Biochemist: The target is the bacterial UPF0208 membrane protein YfbV, or possibly one domain of it: MSMNIFGTKLQQGRHYMTLWPRRPELNSMFPENRVIKATEFALKVIPALAVLSVMLQFQFGELHYWPSVITSVLFLLSLPLQGYYWLGQRADTRLPPSLASWYREINGKMNEQGGRRQLVSQPRYEELADTLKAAFQQLDKSFLYE

The starting design is an 86-residue minibinder: DLDFLREIVEAQLRQAIGFFDLLARIRDGEIDPSEDDVRDSLSDIFGGDDEEDVDFLTRLLMRIARRNPELFAALLEAVKEIEAAQ

Predicted complex (target, then binder):
Amino acid sequence: MSMNIFGTKLQQGRHYMTLWPRRPELNSMFPENRVIKATEFALKVIPALAVLSVMLQFQFGELHYWPSVITSVLFLLSLPLQGYYWLGQRADTRLPPSLASWYREINGKMNEQGGRRQLVSQPRYEELADTLKAAFQQLDKSFLYE
Amino acid sequence: DLDFLREIVEAQLRQAIGFFDLLARIRDGEIDPSEDDVRDSLSDIFGGDDEEDVDFLTRLLMRIARRNPELFAALLEAVKEIEAAQ
């Protein structure tokens, strides 16, 4: 049961990736789009690089290089997992006061326009991501600058 | 929950096998090592959704094939040796 904490964090990261709005307007304020894109790239490309690395070692390598090649391949294959894990940790992190205040302001604006959003008393990045996703769908983009 | 970890591992394995199979088909002459044919094959492996990833791998493989044909031939020979070891 406790051995699934890692898997739970990975799943939380996957969920956070689906919540985070893929808007370039957020890139200067948040690293999330860069981390998400890097994670997606690594997941698709790293397996091919691992195959190439092993094949080069098989064809040209000497026996004493195998531990280094295996270590490198395992590290490479772990990179998408590291990306998902970071995103899960990030999602579960409570917002600093300035972002918590912004979270409340954005939800307030949506509620003034007929929304029924319920605010969390100690919001995390996950709650902010959900709020921002909704805001880009319902509000004028001026909420980013006000 | 280990279900998502298993999903990730299975996806990585499928993509590694797909890439290995691409190299095997190039060795057998079923796919010409041209930019268009390699790109189409990689797009099929990735489901057609990730053009940047396909483009990166296509350019990598074509650069090896064009700039270092001895290395490319060695990679294709390694596929044959790995299959024979099965």

Where does it sit?

Structural biologist: On a helical, largely hydrophobic surface with some charged residues. Binder helix 1 runs from target L10 and Y84 toward M55, helix 3 covers target F41 and V45, and helix 4 meets the target between L52 and F60. All structures and outcomes here are computed predictions, with no binding measurements behind them.

Biochemist: With the starting design as the current lead, how well does the binder bind after F19→V/L75→Y?

Structural biologist: Probably far less well, and no reliable pose is predicted. Binder F19 in helix 1 covers target A48, V51 and L52, while L75 in helix 4 meets target L52, M55 and L56. Shrinking one side chain and adding a polar hydroxyl to the other could both disturb this greasy patch, but their effects can't be separated here.

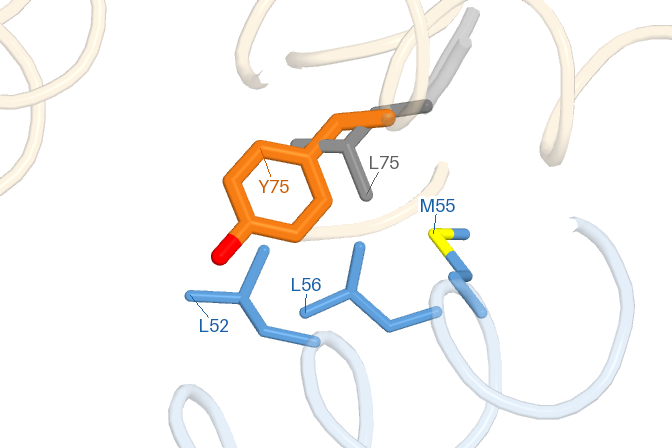
Binder L75→Y beside target L52, M55 and L56, with the old side chain gray, the new one orange and target residues blue. These views use one predicted model apiece and draw its polar contacts as dashes; only those that persist from model to model count as bonds in the text.

Biochemist: What is your best estimate for L75→F: does it strengthen, weaken or preserve binding?

Structural biologist: Preserves it, by this estimate, so the lead stays. Phenylalanine keeps leucine's partners, and binder F20 now reaches target M55, while binder E77 and A78 reach target Q59. A nonpolar ring seems to fit without offering an advantage.

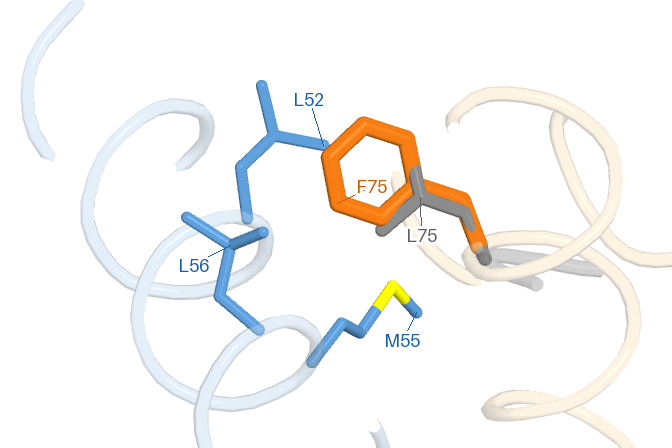
Binder L75→F with target L52, M55 and L56.

Biochemist: A colleague asks how L5→I compares with the current lead. Your opinion?

Structural biologist: It is predicted to bind more poorly. In helix 1, L5 touches target L10 and L81; isoleucine keeps L10 but trades L81 for F6. Branching nearer the backbone may stop it spanning the same gap.

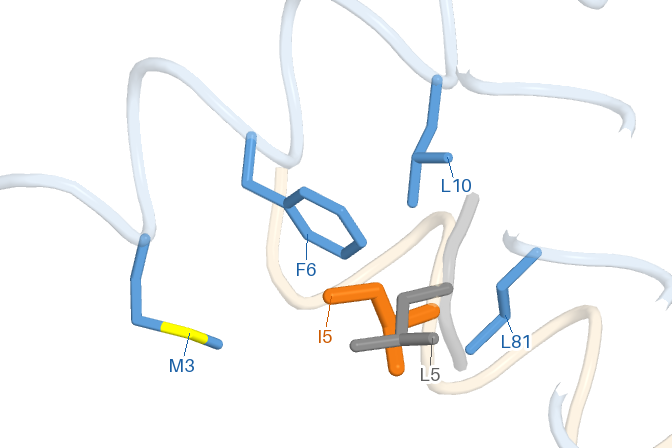
Binder L5→I with target M3, F6, L10 and L81.

Biochemist: Is I8→T an upgrade?

Structural biologist: No, a large predicted downgrade. Binder I8, in helix 1, rests against target L81 and Y84, and with threonine the binder's placement becomes uncertain. A smaller, polar side chain probably covers that hydrophobic surface poorly.

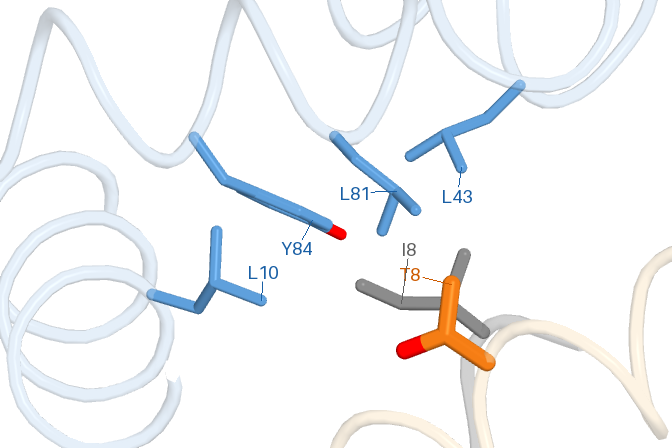
Binder I8→T with target L10, L43, L81 and Y84.

Biochemist: Tell me whether F4→Y affects binding.

Structural biologist: It seems to: predicted binding weakens sharply. Early in helix 1, F4 nestles among target L10, Q11, R14 and Y84. Tyrosine adds only a hydroxyl, yet no convincing complex emerges, suggesting that the hydroxyl lacks room or a hydrogen-bond partner.

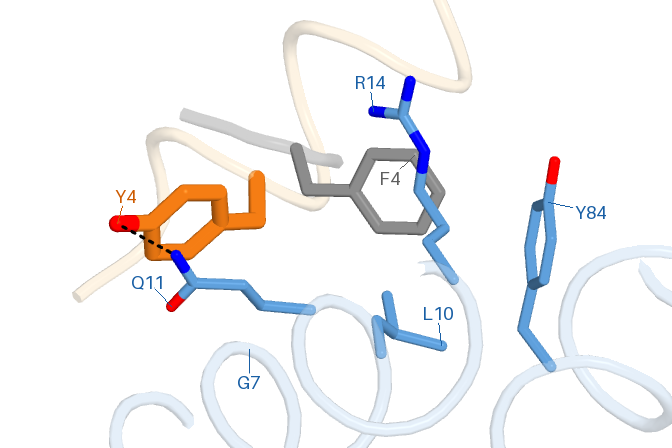
Binder F4→Y with target L10, Q11, R14 and Y84.

Biochemist: After E52→I, how well does it bind?

Structural biologist: Much less well, according to the prediction. Binder E52 in helix 3 forms a salt bridge with target K37. Isoleucine cannot pair with that charge, which may be why the variant has no dependable pose.

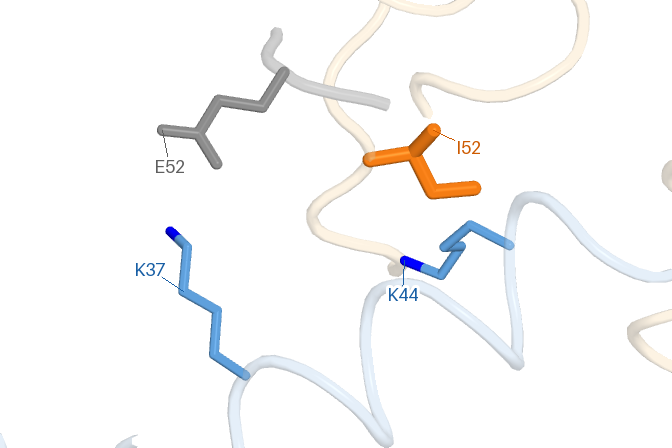
Binder E52→I, laid onto the earlier design's pose, with target K37 and K44.

Biochemist: Would you estimate that L5→K/E77→D strengthens, weakens or preserves binding?

Structural biologist: Weakens it greatly, by this estimate, leaving the pose unresolved. Lysine brings charge to where binder L5 meets target L10 and L81, whereas binder E77 in helix 4 only grazes target Q59. I suspect the lysine, though this pair doesn't isolate it.

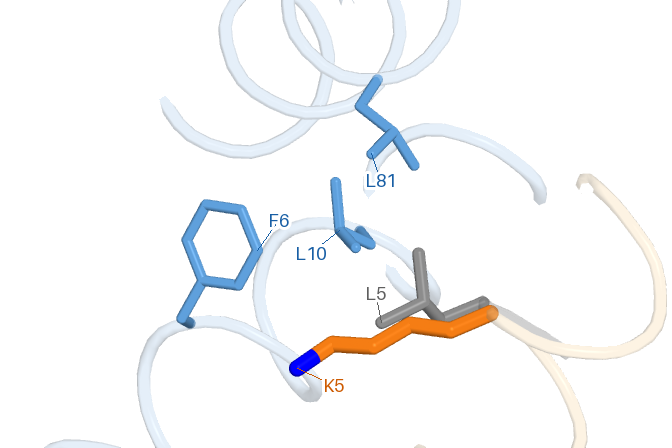
Binder L5→K with target F6, L10 and L81.

Biochemist: My colleague also wonders about D1→S/R63→G. Does it bind any differently from the current lead?

Structural biologist: It is expected to bind more strongly, and becomes the current lead. At the binder's tip, D1 only brushes target N4, G7 and T8, while serine hydrogen-bonds to target Q11. Position 63 in helix 3 has no lasting target contact either way, and binder Q15 loses its packing on target K44. The new bond may help, but neither swap can take the credit alone.

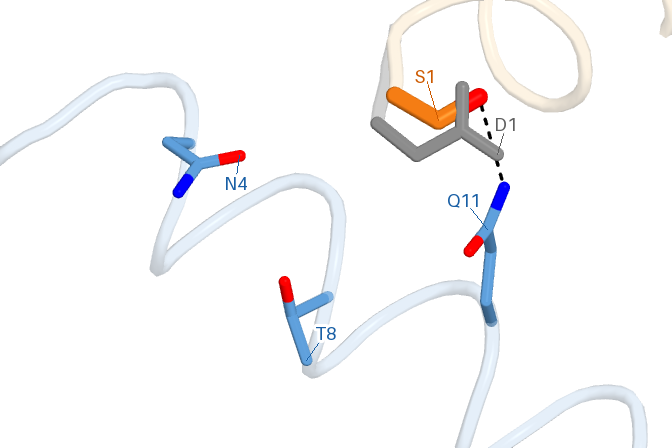
Binder D1→S with target N4, T8 and Q11.

Biochemist: Is D53→P an upgrade on that?

Structural biologist: Yes, a predicted upgrade, and it is carried forward. Binder D53 lies against target F41, K44 and V45; proline keeps F41 and K44. Proline often suits a helix's first turn, as here in helix 3, and it removes a charge beside an aromatic ring. That may outweigh two losses: binder Q12's hydrogen bond to the target L77 backbone, and binder D50's salt bridge with target K44. Binder E52 also gains packing on target F41.

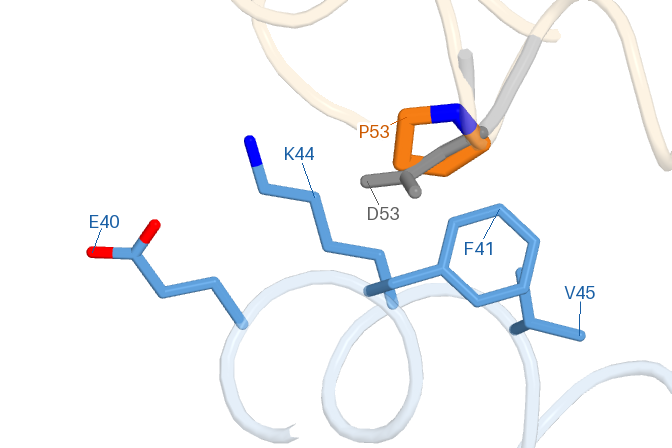
Binder D53→P with target E40, F41, K44 and V45.

Biochemist: Tell me whether L57→I/I82→E changes binding.

Structural biologist: It seems to: modelled binding weakens. Either residue at 57, in helix 3, contacts target V45 and A48. In helix 4, I82 leans on target F58, which glutamate hardly reaches. Losing that hydrophobic contact is a plausible cause, though untested alone, and the return of binder D50's salt bridge doesn't compensate.

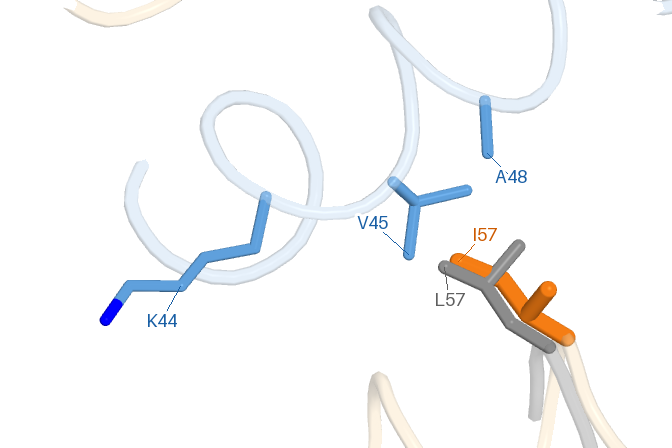
Binder L57→I with target K44, V45 and A48.

Biochemist: How well does it bind after F56→N?

Structural biologist: Probably far less well; the prediction no longer settles on a pose. Binder F56 in helix 3 covers target F41 and V45, and a small polar amide is presumably a poor substitute for that broad ring.

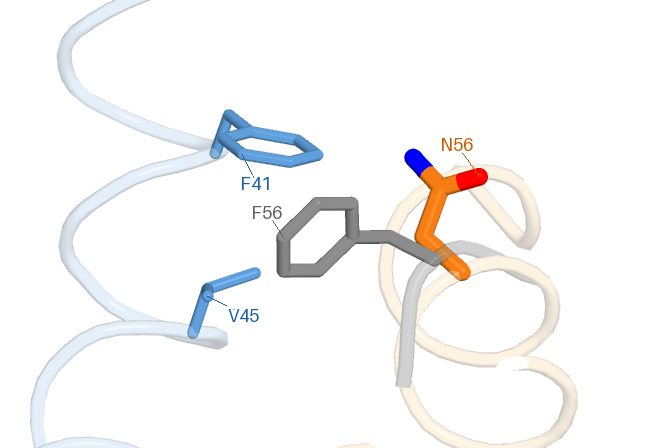
Binder F56→N with target F41 and V45.

Biochemist: Your best estimate for A74→L: stronger, weaker or preserved?

Structural biologist: Preserved, by this estimate. In helix 4, A74 touches target Q59. Leucine also reaches target F60 and gains a backbone hydrogen bond to Q59, which binder A78 now meets too. These additions bring no clear benefit, so alanine stays.

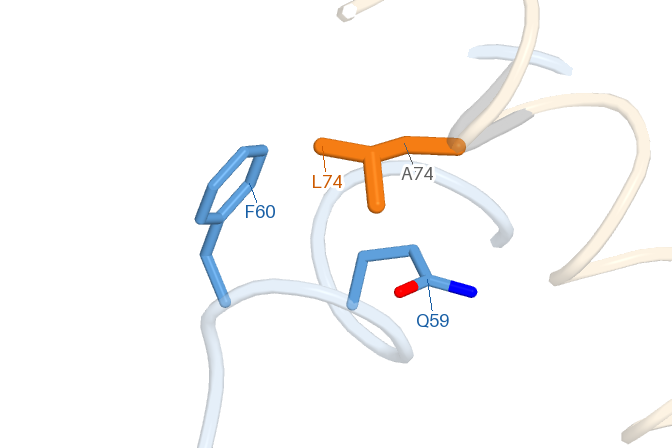
Binder A74→L with target Q59 and F60.

Biochemist: What should I tell my colleague about Q12→W against the current lead?

Structural biologist: That predicted binding is comparable, and the lead is unchanged. In helix 1, Q12 sits against target P47. Tryptophan extends over target L43, L77, P80 and L81 as well, and hydrogen-bonds to the L43 backbone. Binder S1 and D50 gain polar contacts, while binder V79 loses target M55. The contacts don't explain why so much extra packing yields so little.

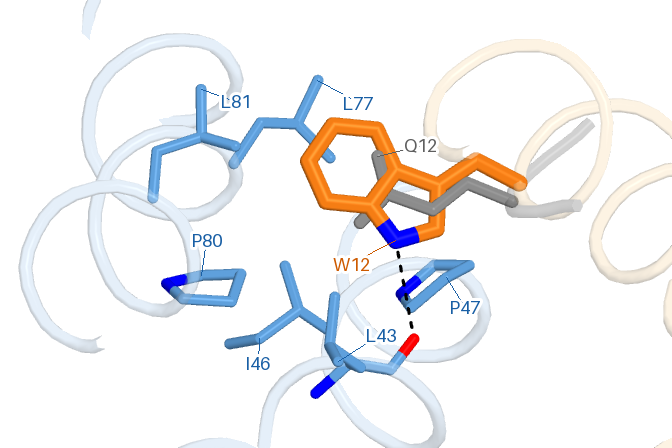
Binder Q12→W with target L43, P47, L77, P80 and L81.

Biochemist: Is L5→K alone an upgrade?

Structural biologist: No, a steep downgrade in the prediction. Lysine keeps target L10 but loses L81, and binder L2 leaves target M3, although binder Q12 and Q15 gain contacts. This swap is therefore damaging without E77→D. Isoleucine loses target L81 too, which suggests that leucine's shape matters and that charge adds a further cost.

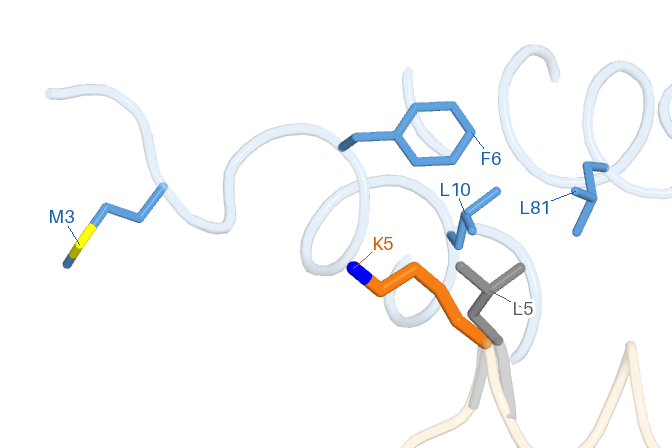
Binder L5→K with target M3, F6, L10 and L81.

Biochemist: Does E81→D affect binding?

Structural biologist: It doesn't appear to in the model, and it isn't kept. Binder E81 in helix 4 merely skims target F58 and Q59, and the shorter aspartate skims only Q59. There seems little to gain or lose.

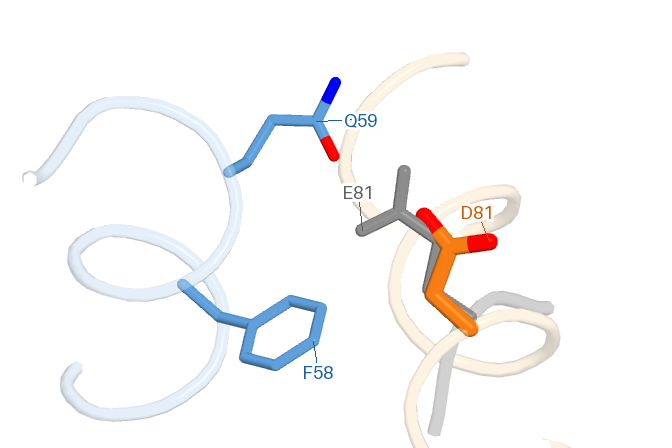
Binder E81→D with target F58 and Q59.

Biochemist: After F20→L, how well does it bind?

Structural biologist: About as well as before, by prediction, so the lead stands. Binder F20 in helix 1 has no consistent target partner, while leucine reaches target V51. That hydrophobic contact is apparently too modest to matter.

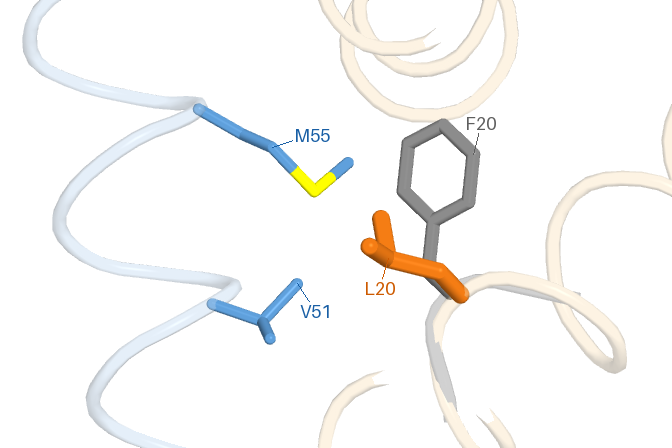
Binder F20→L with target V51 and M55.

Biochemist: Would you expect F19→S to strengthen, weaken or preserve binding?

Structural biologist: Weaken it, by this estimate. Serine retains target A48 but loses V51 and L52, probably leaving them poorly covered, even though binder Q12's hydrogen bond and D50's salt bridge return. This fits a role for the missing ring in F19→V/L75→Y, without settling why that variant falls further.

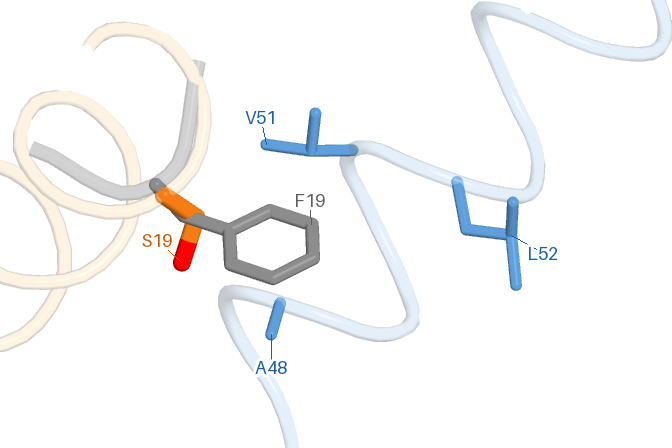
Binder F19→S with target A48, V51 and L52.

Biochemist: My colleague would value your opinion on S43→R. How does it compare with the current lead?

Structural biologist: It is predicted to bind more strongly, and takes the lead. Neither serine nor arginine at this helix 2 position holds a target contact. Binder Q12 regains its hydrogen bond to the target L77 backbone, but that also happens in losing variants, so the contacts leave the gain unexplained.

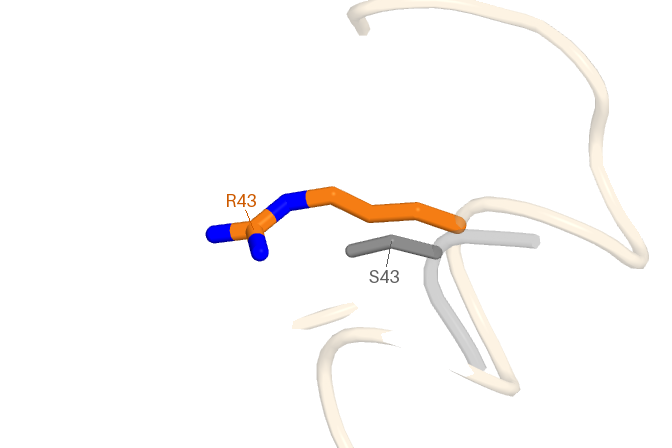
Binder S43→R, with no target residue close enough to be drawn.

Biochemist: Which design is best overall?

Structural biologist: The one carrying D1→S/S43→R/D53→P/R63→G. It has a confidently modelled interface and is predicted to bind far better than the start: SLDFLREIVEAQLRQAIGFFDLLARIRDGEIDPSEDDVRDSLRDIFGGDDEEPVDFLTRLLMGIARRNPELFAALLEAVKEIEAAQ

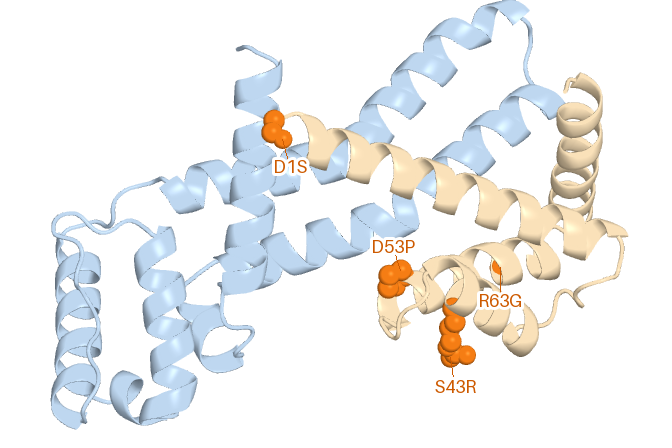
The whole final complex, with the target pale blue, the binder pale orange and side chains that differ from the start as orange spheres.

Biochemist: So what does this target want from a binder?

Structural biologist: The predictions favor well-fitted hydrophobic side chains. On helix 1, that means phenylalanine at 4 against target L10 and Y84, leucine at 5 spanning target L10 and L81, isoleucine at 8 against target L81 and Y84, and a large nonpolar residue at 19 over target A48, V51 and L52.

On helix 3, they favor glutamate at 52 for target K37, with proline at 53 and phenylalanine at 56 around target F41. On helix 4, leucine or phenylalanine serves at 75, and a hydrophobic residue at 82 probably suits target F58. They also favor arginine at binder position 43 and the pairing of S1 with G63, for less certain reasons.

Extra bulk at binder positions 12 and 74 is tolerated without a predicted gain. The changes to avoid are removing the charge at 52, adding polarity at 4, 5, 8, 19 or 56, and even trading leucine for isoleucine at 5.